The binder covers a largely nonpolar surface on an HTH cro/C1-type domain-containing protein from Actinomyces. Leucine-bearing helices form one part of the site, while a proline-rich segment and the C-terminal tail form another, with charged side chains and exposed backbone among them.

Target sequence: MSEGDGAVRSGEFKTWRERLGLTISTMAALLGVSETTVKAWDKGRHRIPVGAAEEVELLRAYTRRCVDAVVDAATQAETPMVLVWHLTEEMPPGPARTLGATWWRAVAAAAQERVSGIAIGYAAELDEVTGSRDRTLSEAIGPSVLPPPK

Starting minibinder, 91 residues: MSDKEEALRRAREYFRRSAGRRPVILKVRARSLRLRLEILEAVYRWAKEKGVYVLAPPLGREVFLFFPPEAKDEVVRLVEEVIEEFERRRR

A model of the two together, with the target as the first chain:
């Protein structure tokens, strides 16, 4: 399915960036453009190029697959918990860290909308449920469940 | 002073504190976001399997891979393989 010329309106771009939990800085880095460019797209001052719009669709599609993976893991768990972090620097190394902590929290929230029994928490909060940090790290759903970006 | 230079400095320091040693940095130019994501996935999967600490901050149209010096040949080979396969699929 092709979006064609001008397929992504500035309002859609901003809406999708925010829904994905991608900061202006992270989106700029991922698309290989300046933060000033992303700000201009957000504000409607410049048309989003077709190539950038296609890359946004790639990110949206990948994020949907990531949400599906979290949902799948959650439906198999007796006590579904998703571990999230305050800062990207706190995340374990991996592709999800590249997308960032706010992106991962957005994935968790989207999964929770589909499986309302999911608990989302920081490690200390989930430790209260599991009884220990080791159990939290082994039992909570983290980015290790995510599919490859293809 | 650039955002990229600062991000690289922070990533180098984080690697040193986390891995306890200085990294080697490989810069890979890959204009395609899909290719950059495939490189990231492949390298992190490899790193997990090998028990090697790797870090890859998001830095525009390049992939910067931080890893221990002894992993260099394998990381280079892996990245080349990913790029070759990506190019093959595009034909």

The binder's second helix lays Leu33, Leu37, Leu40, Glu41 and Tyr44 across this surface. Its first helix reaches target Glu89 and Arg97, and a loop hydrogen-bonds to target Ala29 and Thr98. Below, residues belong to the binder unless assigned to the target. All structures and outcomes come from a predictive model rather than measurement, so real binding may differ.

## Round 1

Together, p.Leu33Met, p.Leu37Val, p.Leu55Val and p.Arg61Ser are expected to reduce affinity sharply. Originally, Leu33 rests against target Leu30, Glu55 and Leu59, and Leu37 against target Leu58 and Pro149, while Leu55 and Arg61 meet target Arg97 and Gly32, respectively. The variant cannot be placed reliably, perhaps because the nonpolar fit depends on shape. The starting design remains the running best.

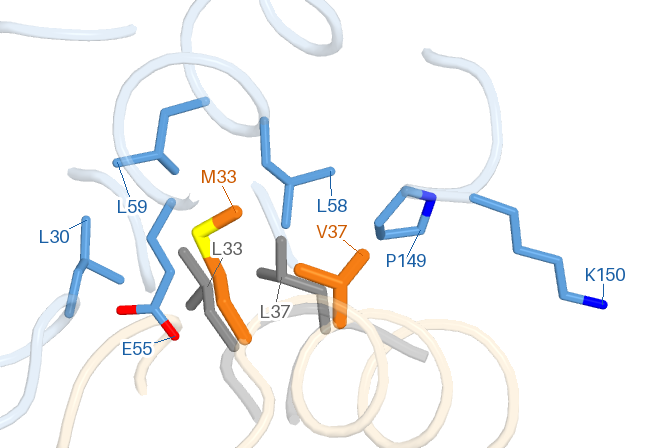
Mutations p.Leu33Met and p.Leu37Val are overlaid on the earlier pose, with old side chains gray, new ones orange, and target residues including Leu30, Leu58 and Pro149 blue. Throughout, dashed lines are the polar contacts of just the one model drawn; the text goes by what most predictions agree on, which may be fewer bonds.

## Round 2

Computed binding goes up with p.Ser32Glu and p.Glu38Lys, and both are kept. Loop residue 32 only grazes target Glu55, before and after. Helical Lys38 brushes target Pro149 and Lys150, while Leu33 and Leu37 lose some packing. These contacts do not explain the gain.

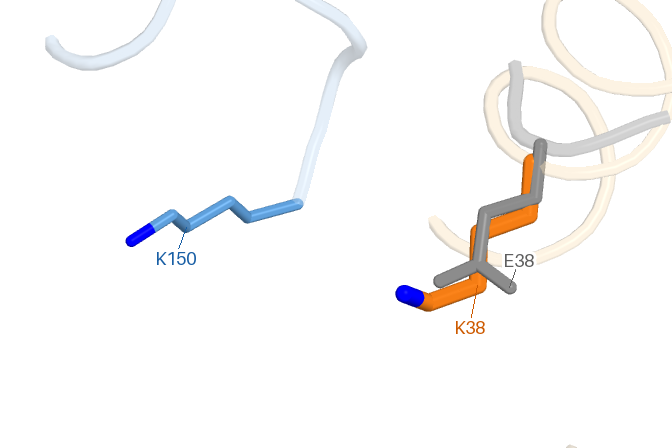
Mutation p.Glu38Lys is shown beside target Lys150.

## Round 3

The set p.Arg10Met, p.Arg36Lys, p.Leu37Phe and p.Leu40Arg is predicted to destabilize the complex greatly. In the running best, Arg10 forms a salt bridge with target Glu89, and Arg36 hydrogen-bonds to the backbone of target Leu30. No dependable pose emerges for the variant. Methionine cannot form that bridge, and added bulk or charge on the second helix may also contribute.

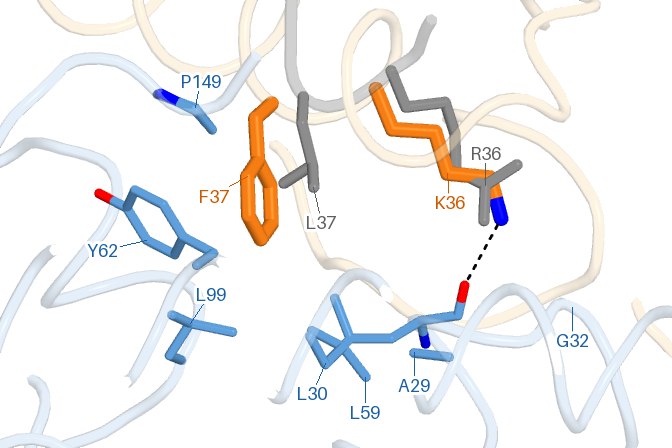
Mutations p.Leu37Phe and p.Arg36Lys appear with target Leu30, Tyr62 and Pro149.

## Round 4

Combining p.Tyr14Leu, p.Arg31Leu, p.Leu33Tyr and p.Leu37Ile is computed to be highly unfavorable. Beforehand, Tyr14 lies against target Arg97, Leu33 among target Glu55, Leu58 and Leu59, and Leu37 against target Pro149. The new arrangement is uncertain, but removing a ring at 14 and crowding one into 33 are plausible costs.

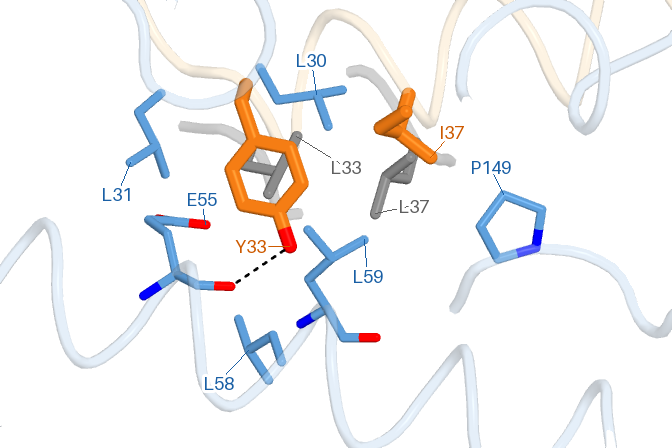
Target Leu30, Glu55, Leu58 and Pro149 are drawn around p.Leu33Tyr and p.Leu37Ile.

## Round 5

The pair p.Ala7Val and p.Tyr14Phe is expected to enhance affinity and joins the running best. Both sit in the first helix, where residue 7 makes no lasting target contact. Phe14 keeps the packing against target Arg97 and adds target Glu89. The ring, which can lie along these long side chains, thus seems sufficient without its hydroxyl, although either mutation could supply the gain.

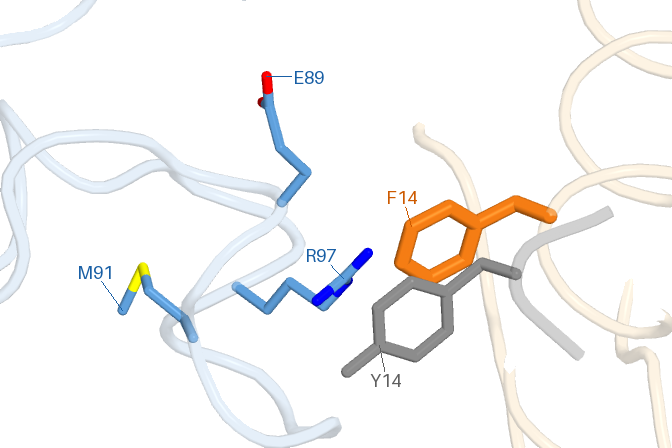
Mutation p.Tyr14Phe is shown with target Glu89, Met91 and Arg97.

## Round 6

With p.Ala56Arg and p.Arg61Lys, computed binding goes down steeply. The backbone of Ala56 hydrogen-bonds to target Thr98, whereas Arg61 now only skims target Leu31 and Gly32. The variant finds no convincing placement, possibly because a long arginine at 56 obstructs the loop's close approach.

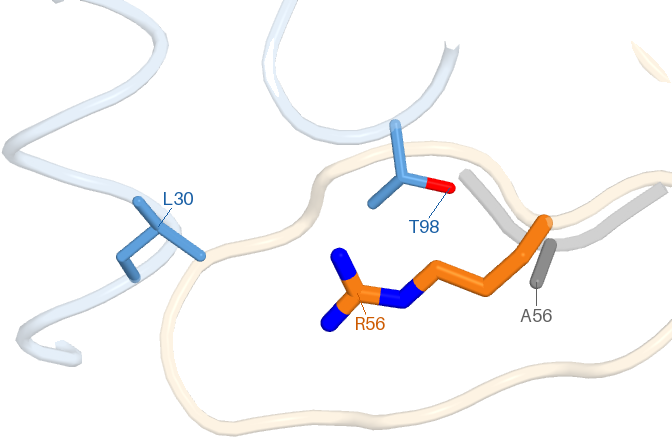
Mutation p.Ala56Arg is superimposed on the earlier pose near target Leu30 and Thr98.

## Round 7

Mutations p.Met1Tyr, p.Glu32Ala, p.Pro58Ile and p.Arg61His are predicted to stabilize the complex, and all carry forward. Where Pro58 met target Ala29 and Thr98, Ile58 meets target Leu30 and Thr98, a reasonable setting for a branched hydrocarbon. Tyr1 gains contact with target Ala28 and Ala29, and Leu40 settles against target Pro95 and Thr98. Residues 32 and 61 stay peripheral. Better nonpolar packing may explain the shared gain.

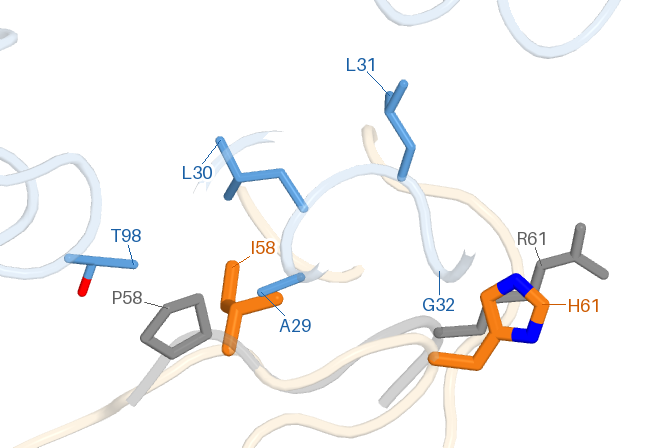
Mutations p.Pro58Ile and p.Arg61His appear with target Ala29, Leu30, Gly32 and Thr98.

## Round 8

Introducing p.Phe14Arg, p.Leu37Trp, p.Leu40Phe and p.Tyr53Val is predicted to be very harmful. Leu37, Leu40 and Tyr53 had covered target Pro149, Pro95 and Pro93, respectively, and Phe14 lay against target Arg97. With the new pose unresolved, crowding by the larger rings and repulsion between arginines are only possibilities.

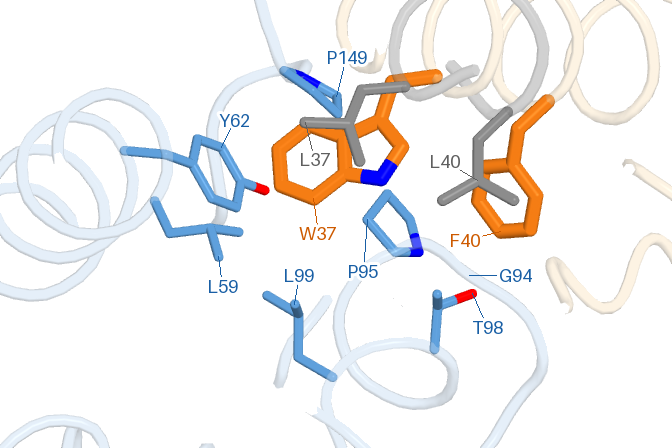
Target Tyr62, Pro95, Thr98 and Pro149 are drawn with p.Leu37Trp and p.Leu40Phe.

## Round 9

The mutations p.Leu33Lys and p.Leu40Ile are expected to reduce affinity greatly, and the model cannot settle on a complex. Lysine would bring a charge to where Leu33 touches target Leu58 and Leu59, a cost that nearby target Glu55 may not repay. Isoleucine branches closer to the backbone than Leu40 and may fit target Pro95 and Thr98 less well.

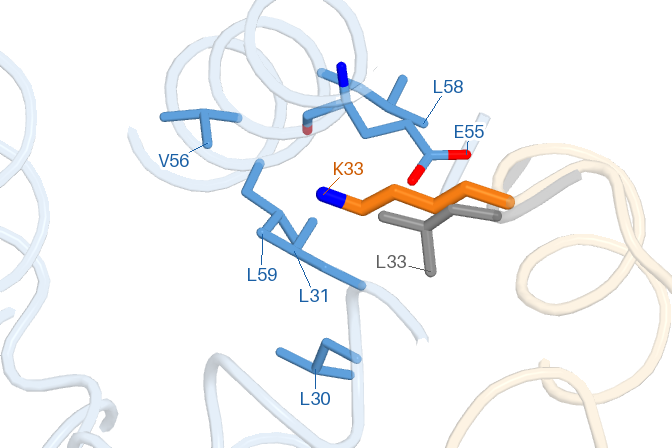
Mutation p.Leu33Lys is overlaid on the earlier pose among target Glu55, Leu58 and Leu59.

## Round 10

Computed binding goes far down with p.Tyr1Asn, p.Arg10His, p.Arg36Tyr and p.Glu41Val. Tyr36 lies against target Leu30 and Thr98 but lacks arginine's hydrogen bond to the target backbone. Val41 still meets target Pro148 and Pro149, while Asn1 loses the tyrosine's contacts. The binder shifts and Phe14 leaves target Arg97, which pairs with binder Glu13 instead. The new contacts apparently do not offset the losses.

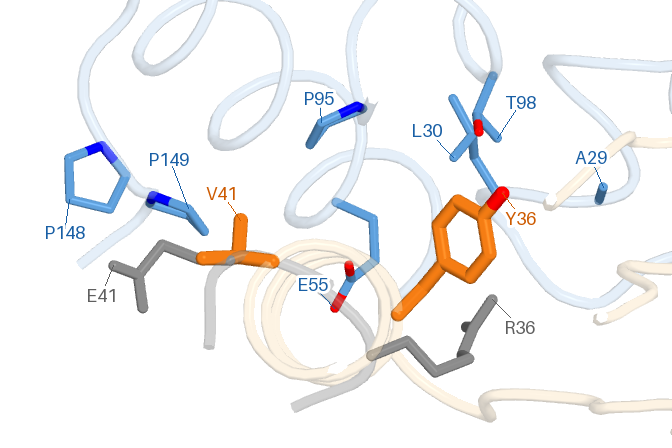
Mutations p.Glu41Val and p.Arg36Tyr are shown with target Leu30, Thr98, Pro148 and Pro149.

## Round 11

Together, p.Ala32Pro, p.Leu33Val, p.Arg36Gln and p.Glu41Ala are computed to be strongly unfavorable. No reliable pose results. The helical replacements are all shorter, so residue 33 may fall short of the target leucines, 36 of the target Leu30 backbone, and 41 of target Pro148 and Pro149.

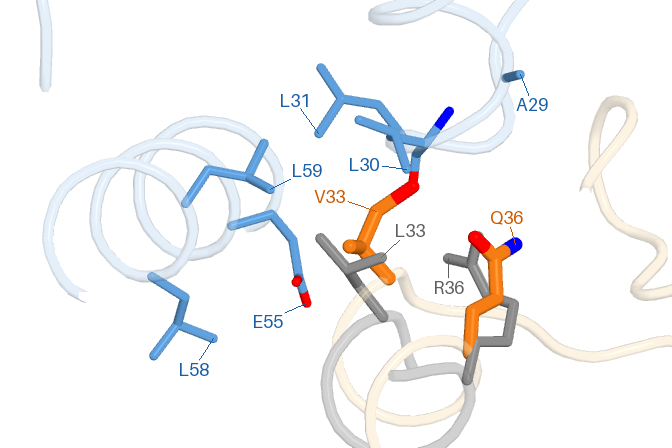
Mutations p.Leu33Val and p.Arg36Gln appear beside target Leu30, Glu55, Leu58 and Leu59.

## Round 12

The set p.Arg34Val, p.Tyr44Ile, p.Leu59Gly and p.Gly60Ser is predicted to destabilize the complex severely. Previously, Arg34 engaged target Leu58 and Lys150, Tyr44 covered target Pro93 through Pro95, and Gly60 bonded backbone to backbone with target Ala29. The variant's position is unclear, but it may miss tyrosine's broad face or a loop conformation that glycine permits at 60.

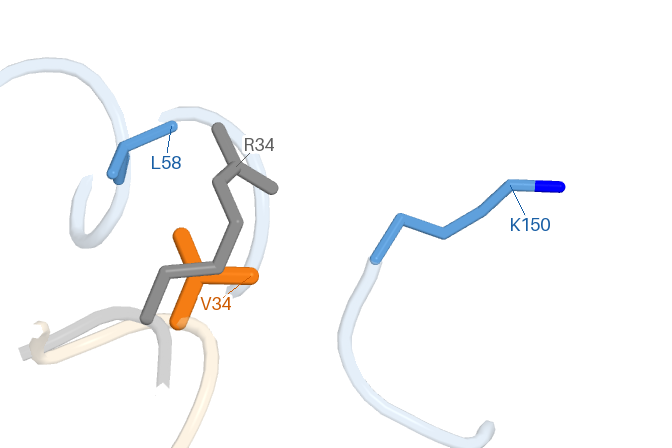
Mutation p.Arg34Val is shown with target Leu58 and Lys150.

## Round 13

Combining p.Arg10Tyr, p.Leu33Asn, p.Leu40Lys and p.Glu41Asp is expected to reduce affinity substantially, and no trustworthy arrangement is found. Arg10 only brushed target Glu89, whereas residues 33, 40 and 41 lay against target leucines and prolines. Polar groups at 33 and 40 would probably be costly to bury there.

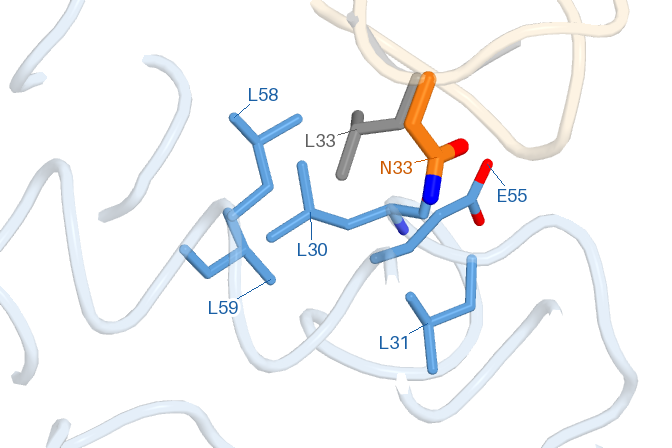
Mutation p.Leu33Asn is superimposed on the earlier pose near target Leu30, Glu55 and Leu59.

## Round 14

Mutations p.Lys38Glu, p.Leu59Asn, p.Glu74Asp and p.Glu81Arg are predicted to be helpful, giving a new running best. Residue 59 grazes target Ala29 as before, and the others make no persistent target contact. Elsewhere, Phe14 gains target Pro93, and Leu37 and Glu41 gain target Tyr62, while hydrogen bonds to target Glu55 and Lys150 disappear. The benefit appears indirect and cannot be traced to one mutation.

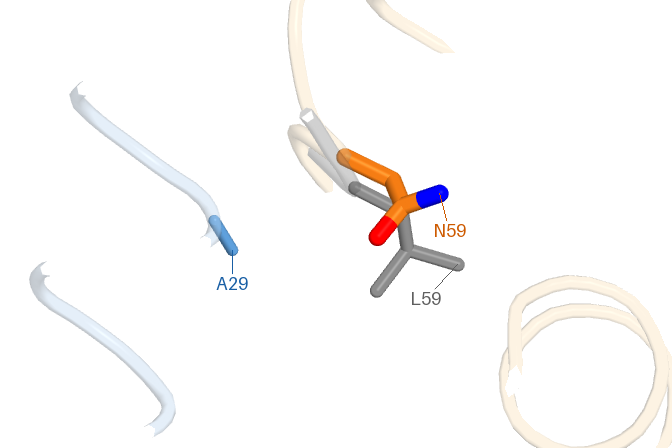
Mutation p.Leu59Asn appears beside target Ala29.

## Round 15

With p.Phe14Ala, p.Leu33Pro, p.Leu37Phe and p.Ile58Val, computed binding goes down sharply. Ala14 and Pro33 retain only glancing contacts, and Val58 trades target Leu30 and Thr98 for target Ala29. Phe37 keeps target Tyr62 and adds target Pro149, but the binder shifts and Glu41 loses a salt bridge to target Arg65. The smaller side chains probably leave too much surface uncovered.

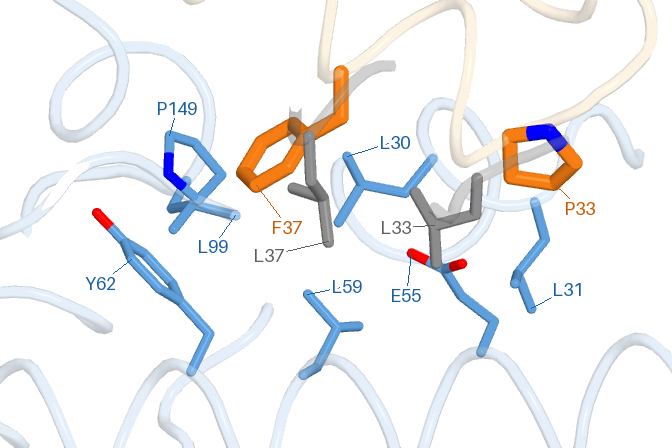
Target Leu30, Glu55, Tyr62 and Pro149 are drawn around p.Leu33Pro and p.Leu37Phe.

## Round 16

The combination p.Tyr1Met, p.Phe14Glu, p.Glu41Arg and p.Tyr44Glu is computed to be very unfavorable. Residue 1 has no lasting contact in either design. Glu14 exchanges ring packing for a salt bridge with target Arg97. Arg41 lies against target prolines instead of target Tyr62 and Arg65, and Glu44 lacks tyrosine's hydrogen bond to target Gly94 and contact with target Leu146. The new charge pair seems poor compensation.

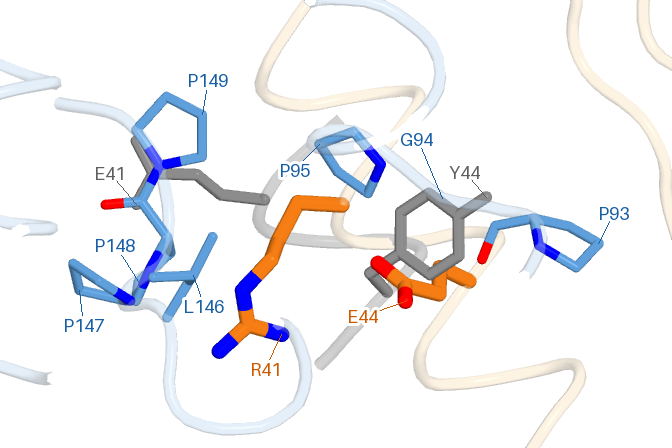
Mutations p.Glu41Arg and p.Tyr44Glu are shown with target Gly94, Pro95, Leu146 and Pro148.

## Round 17

Introducing p.Leu33Met, p.Val54Leu, p.Ile58Glu and p.Asn59Met is predicted to be highly harmful. Met33 preserves leucine's contacts, and residues 54 and 59 remain marginal. Glu58 loses target Leu30 and scarcely reaches target Thr98, suggesting that charge suits this spot poorly. Leu37 and Glu41 also leave target Tyr62, and the bridge to target Arg65 breaks.

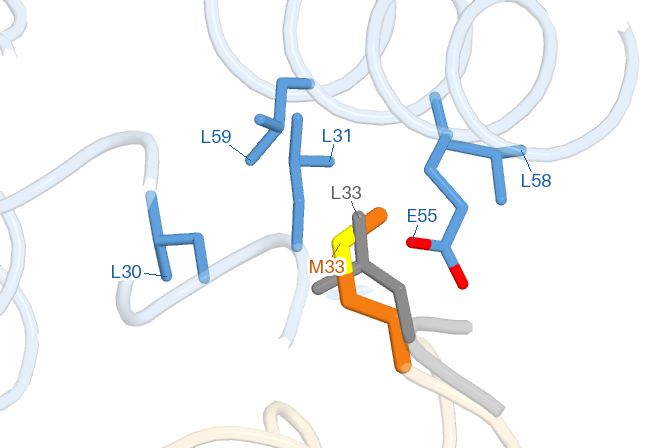
Mutation p.Leu33Met appears among target Glu55, Leu58 and Leu59.

## Round 18

The pair p.Pro57Ile and p.Phe64Ile is expected to reduce affinity and is not kept. Residue 57 loses a faint contact with target Thr98, while strand residue 64 has no steady contact either way. Leu37 and Glu41 again leave target Tyr62, and the bridge to target Arg65 is lost, although Leu37 regains target Leu58 and Pro149. Altered loop stiffness or internal packing may be responsible.

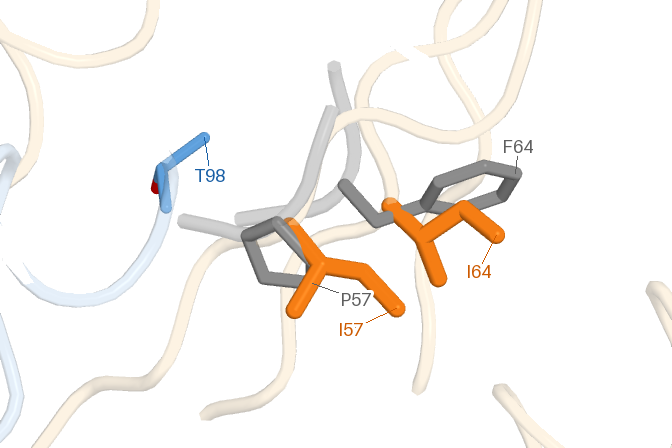
Mutations p.Pro57Ile and p.Phe64Ile are shown with target Thr98.

## The resulting design

The overall best comes from round 14 and builds on rounds 2, 5 and 7. Its predicted binding is far better than that of the start, and its interface is modelled with confidence. It carries p.Met1Tyr, p.Ala7Val, p.Tyr14Phe, p.Ser32Ala, p.Pro58Ile, p.Leu59Asn, p.Arg61His, p.Glu74Asp and p.Glu81Arg, with residue 38 back to glutamate.

Final sequence: YSDKEEVLRRAREFFRRSAGRRPVILKVRARALRLRLEILEAVYRWAKEKGVYVLAPINGHEVFLFFPPEAKDDVVRLVERVIEEFERRRR

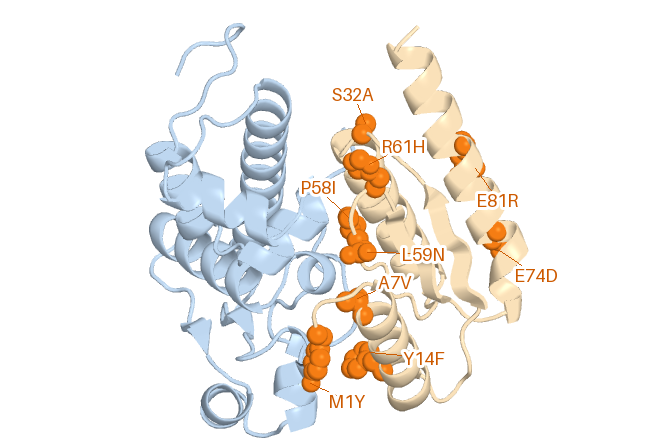
The whole final complex shows the target in pale blue, the binder in pale orange, and side chains that differ from the start as orange spheres.

Because mutations always came in groups, preferences at single positions are inferences. The predictions favor a helix with leucines at 33, 37 and 40, matching target Leu58 and Leu59, target Tyr62, and target Pro95 and Thr98, respectively. They favor aromatic rings at 14, 44 and 53 around the target stretch from Pro93 to Arg97. Polar anchors complete the helix: Arg36 and Arg45 bond to the backbones of target Leu30 and Pro147, and Glu41 pairs with target Arg65.

In the loop, the predictions favor isoleucine at 58, proline at 57, and small residues at 56 and 60, whose backbones bond to the target. Peripheral positions such as 32 and 38 allow more variety. The changes to avoid are those that resize the helical leucines or make them polar, remove the aromatic rings or polar anchors, or bring charge to 56 or 58.